Designing a minibinder against a FlgD/Vpr Ig-like domain

A patch of greasy side chains on a β-sheet poses a problem of fit. The binder must shield them from water without crowding them, and find partners for any backbone or charged groups it buries along the way. The target here, a bacterial FlgD/Vpr Ig-like domain-containing protein, offered such a patch, built from strands and neighbouring loops.

Target sequence: MPGGKGPESHGIASLDRFTLGQNQPNPFNPLTRIQYRVGNDQMVVHSNLEIYNILGQRVKTLVNEPKTSGIHEIIWDGKDENGEEVASGIYFYRLTAGDYSETKTMLLLR

Starting binder: DIETVPITIPLGPDADADAQYRALAARHRREIARSEADKVRFDIRLIDPNGNVMEGDMTVEKQ

The predicted pose of the binder on its target:
């Protein structure tokens, strides 16, 4: 069986690059910007960006929707799904889209 | 130049987020003070009680 790419993503230059950027600012209080890239210029890819605490518990889902190819940005305001401020600490953020998955870490200092 | 510090955090079934944060902050502070590099990159590996692994990295500039 061929690898994890479908025919629709085939043959387009610069097209399959997915990236997850380091948040900025880092450390942050309480606003930080996360930039990411969705590959394949001719596809919409369902993308998920989630925040986890140091116990591995999900804190917030920032993105859970189809995204066009290209550069995207999202802001996290240091609040959980209930709108409550989370504590100072180390948080993971994970981008998944198709077969792509990458996780980075950020430091919230109130 | 950049020095990379791997950190593994195994969580027990009664793990405490505040205690884990304080331990990691102390480790972070010690490694930054020790390092002579311009930047320190922490490669953090979290292992939850079920054995699931979450890995992420973070880079801190020394001042």
């Amino acid at each position: 069986m061929p690898g994890g790419k479908g025919p629709e993503s085939h043959g387009i230059a610069s097209l399959d690059r997915f990236t997850l950027g380091q948040n900025q600012p880092n450390p942050f209080n309480p606003l930080t910007r996360i930039q990411y890239r969705v590959g394949n210029d001719q596809m919409v890819v369902h993308s998920n960006l989630e925040i986890y605490n140091i116990l591995g518990q999900r804190v917030k889902t920032l993105v859970n929707e189809p995204k066009t190819s290209g550069i995207h940005e999202i802001i996290w305001d240091g609040k959980d799904e209930n709108g409550e401020e989370v504590a100072s600490g180390i948080y993971f953020y994970r981008l998944t889209a198709g077969d792509y998955s990458e996780t980075k870490t950020m430091l919230l200092l109130r | 130049d950049i020095e990379t510090v791997p950190i593994t955090i195994p969580l027990g079934p009664d793990a405490d987020a505040d205690a884990q944060y304080r331990a990691l902050a102390a480790r972070h502070r010690r490694e930054i003070a020790r390092s002579e590099a311009d930047k320190v990159r922490f490669d953090i590996r979290l292992i939850d009680p079920n054995g699931n692994v979450m890995e992420g990295d973070m880079t801190v500039e020394k001042q």

All structures, and the effect of each sequence change, came from a model's predictions rather than from measurement.

In the 63-residue starting design, a loop and the first helix lay against the target's Ile54, Leu55, Gly89 and Ile90. The binder's second strand covered target Phe92, and its third ran along target Lys104 to Met106. Each round was compared with the working design, meaning the best sequence up to that point.

Round 1. L11W+M54F+E55P scored below the starting design. Binder Leu11 had rested on target Leu55 and binder Met54 on target Tyr52 and Phe92, while binder Glu55 only grazed the surface. The model could not place the variant reliably, leaving no new contacts to read. Two bulky rings may have fitted poorly, and proline, which lacks a backbone NH, may have disturbed the third strand.

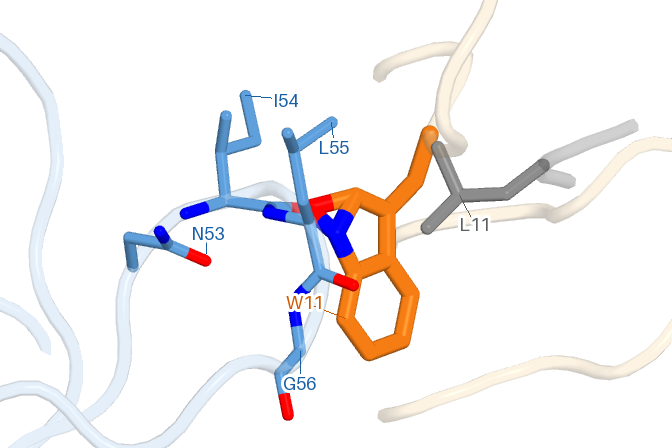
L11W near target Ile54 and Leu55, with the old side chain in gray, the new one in orange and target residues in blue. Each close-up shows one of several predicted models, with close polar atoms joined by dashes; the text counts only contacts that most of the models share.

Round 2. E55D+D57L was less likely to bind, by the model, and had no dependable placement. Binder Asp57 had formed a salt bridge with target Lys104 and a backbone hydrogen bond with target Thr105. Leucine can keep a backbone bond but cannot pair with a charge, which seemed a likelier cost than shortening the lightly engaged binder Glu55.

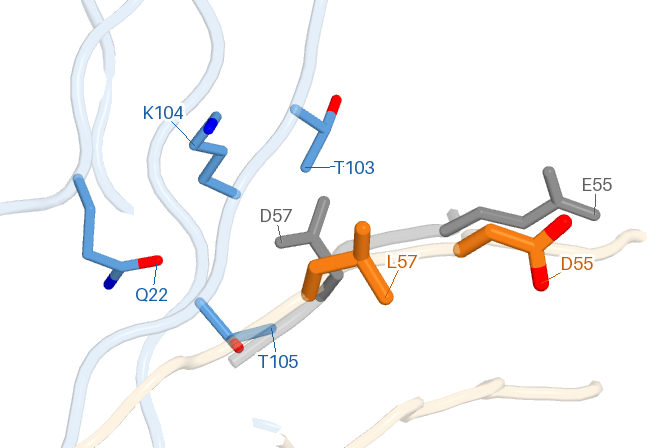
E55D+D57L beside target Thr103, Lys104 and Thr105.

Round 3. E55D+G56A also scored below the working design. Binder Gly56 had skimmed target Phe92 and Thr103 to Thr105. A glycine with little contact can still matter by leaving room for a close approach, so even a methyl group may have intruded. The variant's position was uncertain, however, and E55D could have contributed.

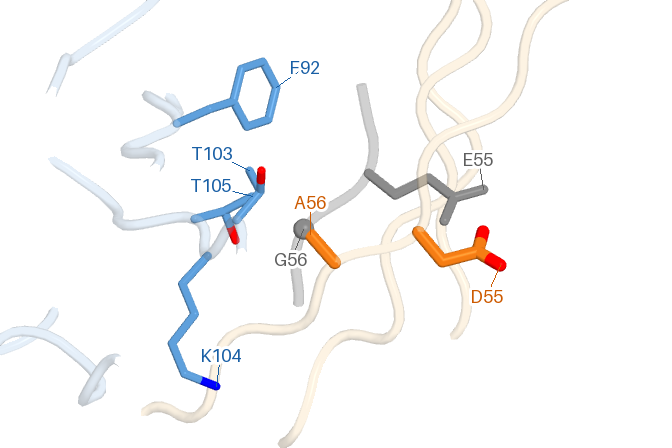
E55D+G56A with target Phe92 and Thr103 to Thr105.

Round 4. With A17P+I44L+G56L, the model judged binding less likely and settled on no clear arrangement. Binder Ala17 had touched target Leu55, and binder Ile44 had covered target Phe92 and Thr105. Proline can distort a helix, leucine favours strands less than isoleucine does, and binder position 56 again gained bulk. Any of these could have been responsible.

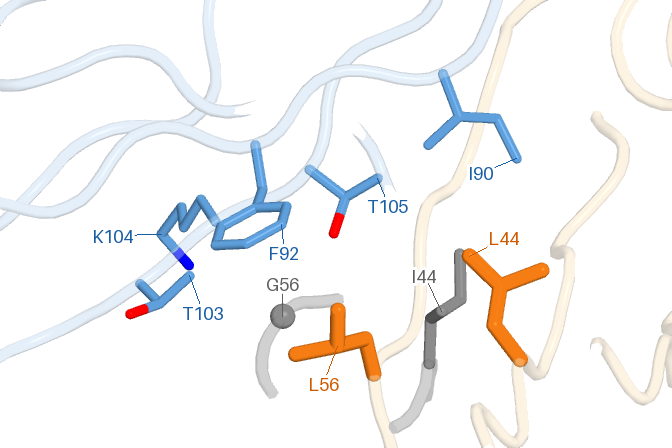
I44L and G56L near target Ile90, Phe92 and Thr105.

Round 5. Y21L+I44F+D57L scored below the working design, without a trustworthy complex. The mutations removed the binder tyrosine lying on target Gly89, put a large ring where isoleucine had met target Phe92 and Thr105, and again gave up the charge opposite target Lys104. A greasier surface was not enough to improve the prediction.

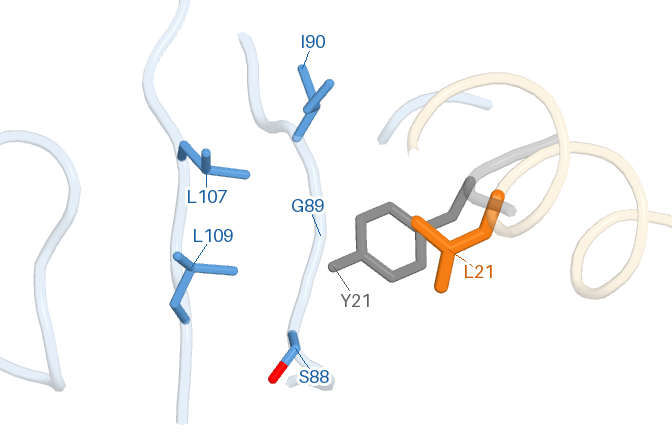
Y21L near target Gly89 and Ile90, with the variant laid onto the earlier design's pose.

Round 6. Predicted binding became less likely with L46E+V53T+M54F, and the docking was unresolved. Binder Leu46 had sat against target Ile54 and Phe92, where a glutamate would probably have paid to shed its water without finding a counter-charge. Binder Val53 had no lasting target contact, while M54F again stiffened the side chain facing target Tyr52 and Phe92.

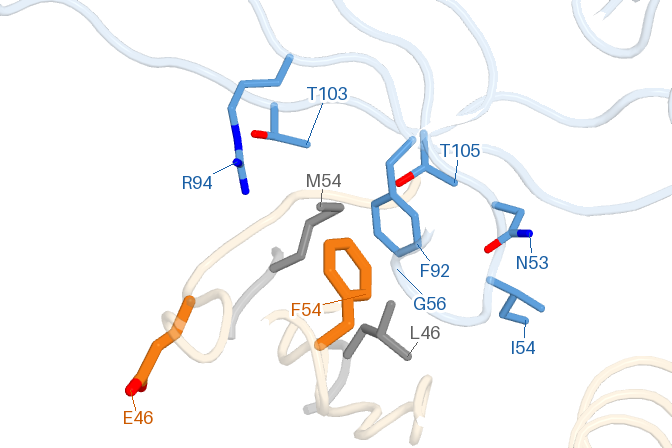
L46E and M54F near target Ile54, Phe92 and Arg94, superimposed on the earlier design's pose.

Round 7. A25I+L46I scored above the starting design and became the working design. Binder Ala25 had made no steady contact, but isoleucine there reached target Ser88, Gly89 and Leu109. Binder Ile46 kept leucine's partners, target Ile54 and Phe92, with a β-branched shape well suited to a strand. Elsewhere, binder Leu24 and Met54 gained contact with target Ile54, binder His28 met target Ile90, and binder Met54 left target Tyr52. Wider nonpolar coverage plausibly explained the gain, though neither mutation was tested alone.

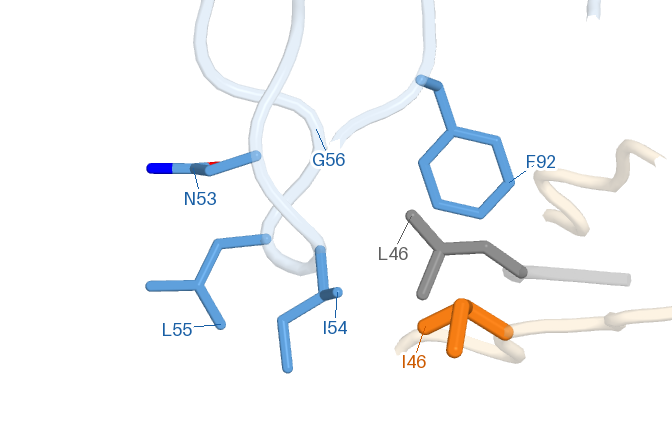
L46I beside target Ile54 and Phe92.

Round 8. I46V+M54F scored below this new working design and could not be positioned with confidence. Binder Ile46 and Met54 had both leaned on target Ile54 and Phe92, and the methionine also on target Gly56. Valine, one carbon shorter, may have left a gap that a rigid phenylalanine could not make good.

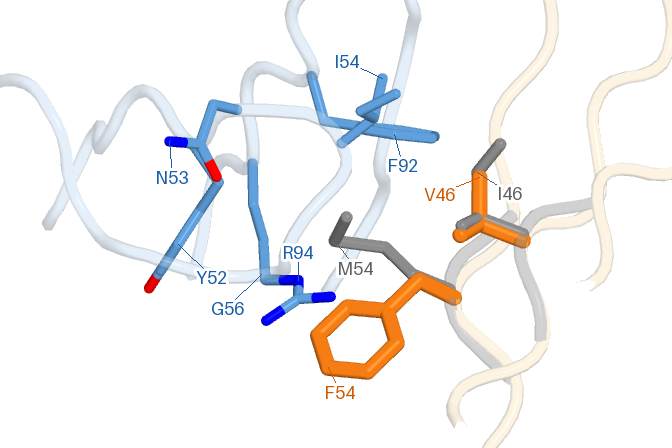
I46V+M54F among target Tyr52, Ile54 and Phe92.

Round 9. I44L+I46L+V60Q was far less likely to bind, by the model, which found no convincing complex. The two binder isoleucines had shared target Phe92, and binder Val60 had touched target Asn26. Leucine has the same atoms as isoleucine but branches farther from the backbone, so altered shape may have mattered, as may the polar glutamine.

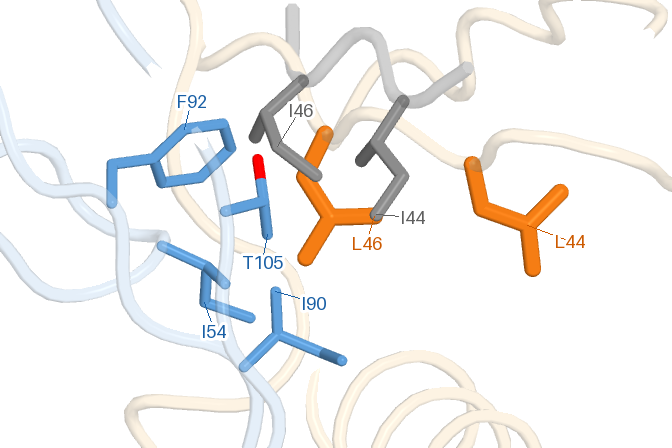
I44L and I46L near target Ile54, Phe92 and Thr105, shown in the earlier design's pose.

Round 10. I46L+G56D scored far below the working design, and its placement was unreliable. Besides restoring leucine opposite target Ile54 and Phe92, it added bulk and charge where binder Gly56 had brushed target Phe92, Thr103 and Thr105. Like the alanine and leucine variants, it was consistent with a shortage of room there.

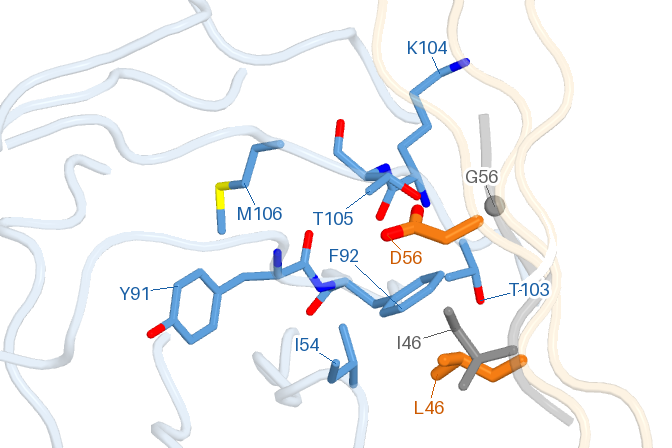
I46L+G56D near target Ile54, Phe92 and Thr105, overlaid on the earlier design's pose.

Round 11. After L24M+R29V, the model rated binding far less likely. Binder Leu24 had bridged target Ile54 and Ile90, and binder Arg29 had lain against target Leu109. Valine lacks arginine's reach and is a weaker helix former, but with no credible structure for the variant, the contacts did not explain so large a drop.

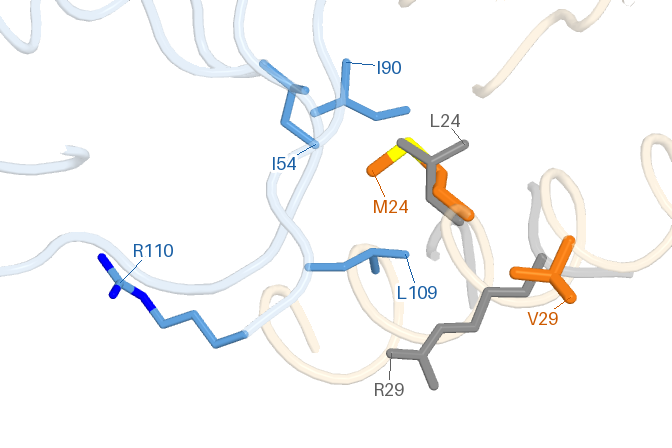
L24M+R29V with target Ile54, Ile90 and Leu109.

Round 12. D57G+E61F scored below the working design and gave no firm binding geometry. Glycine removed the salt bridge to target Lys104 and may have loosened the backbone paired with target Thr105. Binder Glu61 had scarcely reached target Asn26, so the loss of the aspartate was the more natural suspect.

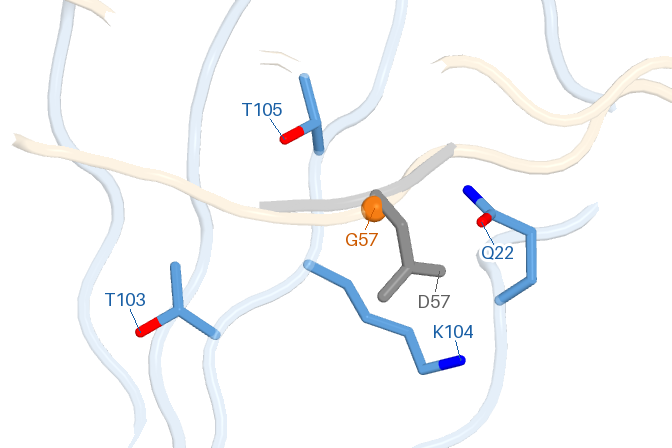
D57G opposite target Lys104 and Thr105.

Round 13. For I25S+I46L, the prediction fell far below the working design, with no well-defined complex. The pair changed both positions from round 7. Small, polar serine could hardly have covered target Ser88, Gly89 and Leu109 as binder Ile25 had, and leucine returned opposite target Ile54 and Phe92. The result supported the two isoleucines without separating their contributions.

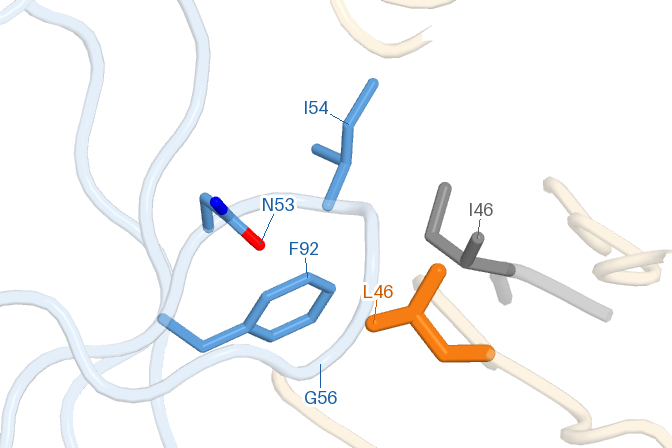
I46L next to target Ile54 and Phe92.

Round 14. L11F+I44N was far less likely to bind, according to the model, and its orientation remained uncertain. Binder Leu11 had met target Leu55, and binder Ile44 had shielded target Phe92 and Thr105. Asparagine probably brought an unsatisfied amide into that largely nonpolar contact, and the ring at binder position 11 may have added to the cost.

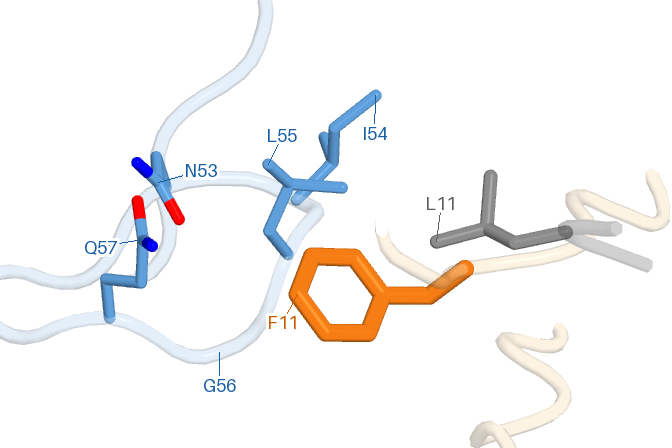
L11F near target Ile54 and Leu55, with the variant placed in the earlier design's pose.

Round 15. L11Y+E61K scored far below the working design and was not docked convincingly. A third aromatic had now replaced the binder leucine facing target Leu55, suggesting that rings suited this spot poorly. Binder Glu61 had little contact with the target, although reversing its charge could still have mattered.

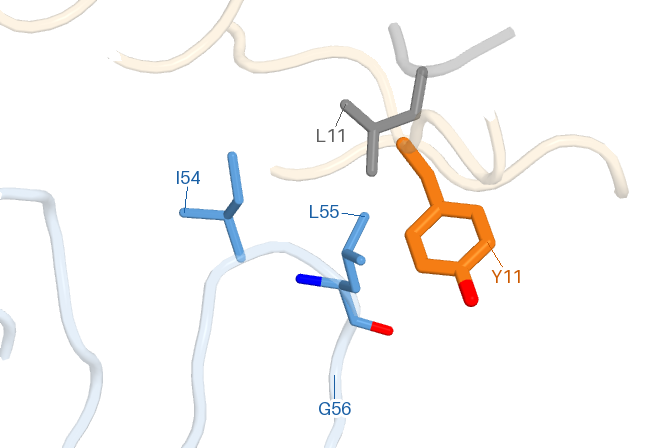
L11Y beside target Leu55, superimposed on the earlier design's pose.

Round 16. The model found L11I+R29E+M58P far less likely to bind and offered no reliable arrangement. Binder Met58 had spanned target Asn26 and Thr105 to Leu107. Proline would have lost much of that reach and could have bent the strand just beside binder Asp57. The other mutations altered the contacts with target Leu55 and Leu109, so blame could not be assigned.

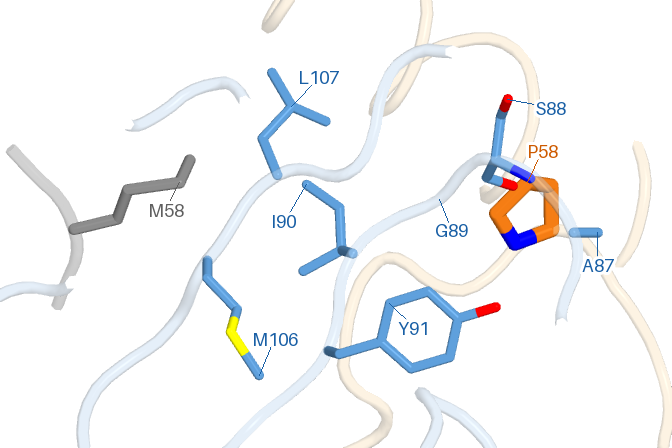
M58P near target Met106 and Leu107, laid onto the earlier design's pose.

Round 17. Y21N+V60L scored far above the working design and replaced it. Binder Tyr21 had by then been resting on target Ile54. Asparagine kept that contact, reached target Gly89 and formed a hydrogen bond to the backbone of target Ile90. Binder Leu60 touched target Asn26 as valine had, while binder Met58 lost its contact with that residue and binder Thr59 lost a backbone hydrogen bond to it. A short amide satisfying the target's backbone was an attractive explanation, though the leucine's share was unknown.

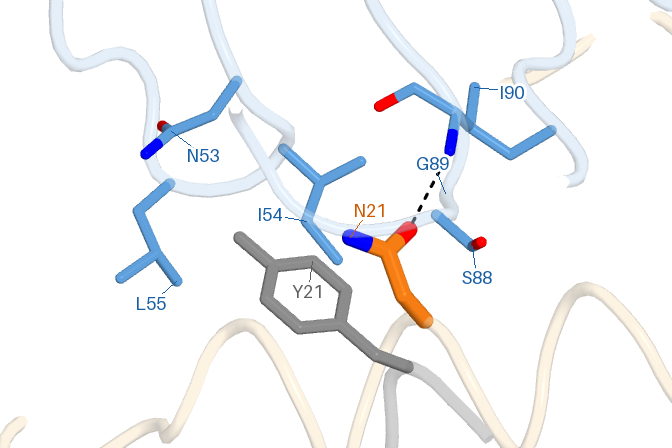
Y21N with target Ile54, Gly89 and Ile90.

Round 18. Q20V+L24A+H28I was more likely to bind, by the model, and was carried forward. Binder Val20 kept glutamine's contact with target Ile54, and binder Ile28 kept histidine's with target Ile90, each now hydrocarbon against hydrocarbon. Binder Ala24 only grazed the two target isoleucines that leucine had pressed on. Binder Ile25 gained target Leu107 and binder Ile44 gained target Ile90, while binder Met54 lost target Ile54. The smaller alanine may have let its neighbours settle better, but the three effects were not separated.

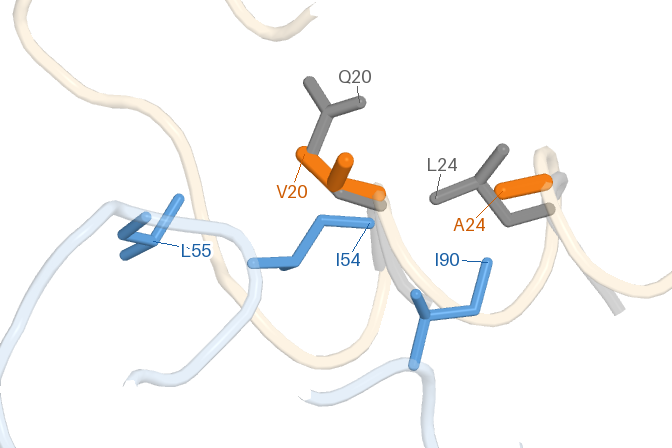
Q20V and L24A facing target Ile54, Leu55 and Ile90.

The best design overall carried Q20V+Y21N+L24A+A25I+H28I+L46I+V60L. It scored far above the starting design, and the model was confident of its interface.

Final binder: DIETVPITIPLGPDADADAVNRAAIARIRREIARSEADKVRFDIRIIDPNGNVMEGDMTLEKQ

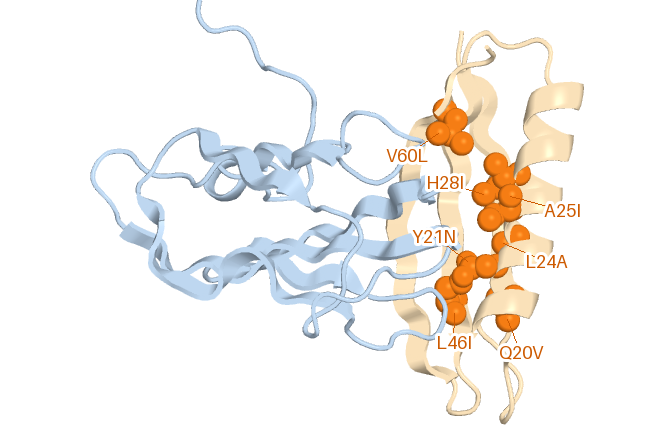
The whole final complex, with the target in pale blue, the binder in pale orange and side chains that differ from the start as orange spheres.

For this target, the predictions favoured aliphatic cover over the nonpolar patch. On the binder's helix, that meant Val20 against target Ile54, Ile28 against target Ile90 and Ile25 against target Leu107 and Leu109, with a small Ala24 among them. On its strands, Ile44 and Ile46 covered target Phe92, flexible Met54 met target Tyr52 and Phe92, Met58 lay along target Thr105 to Leu107, and Leu60 touched target Asn26. Binder Leu11 and Ala17 covered target Leu55. Two polar anchors completed the modelled interface: binder Asn21 bonded to the backbone of target Ile90, and binder Asp57 paired with target Lys104 while its backbone bonded to target Thr105.

Since every round combined mutations, the warnings were provisional. The predictions favoured keeping glycine at binder position 56 and the charge at 57, and avoiding aromatic rings at 11, 44 and 54, polar side chains at 25, 44 and 46, and proline in the contacting helix or strand.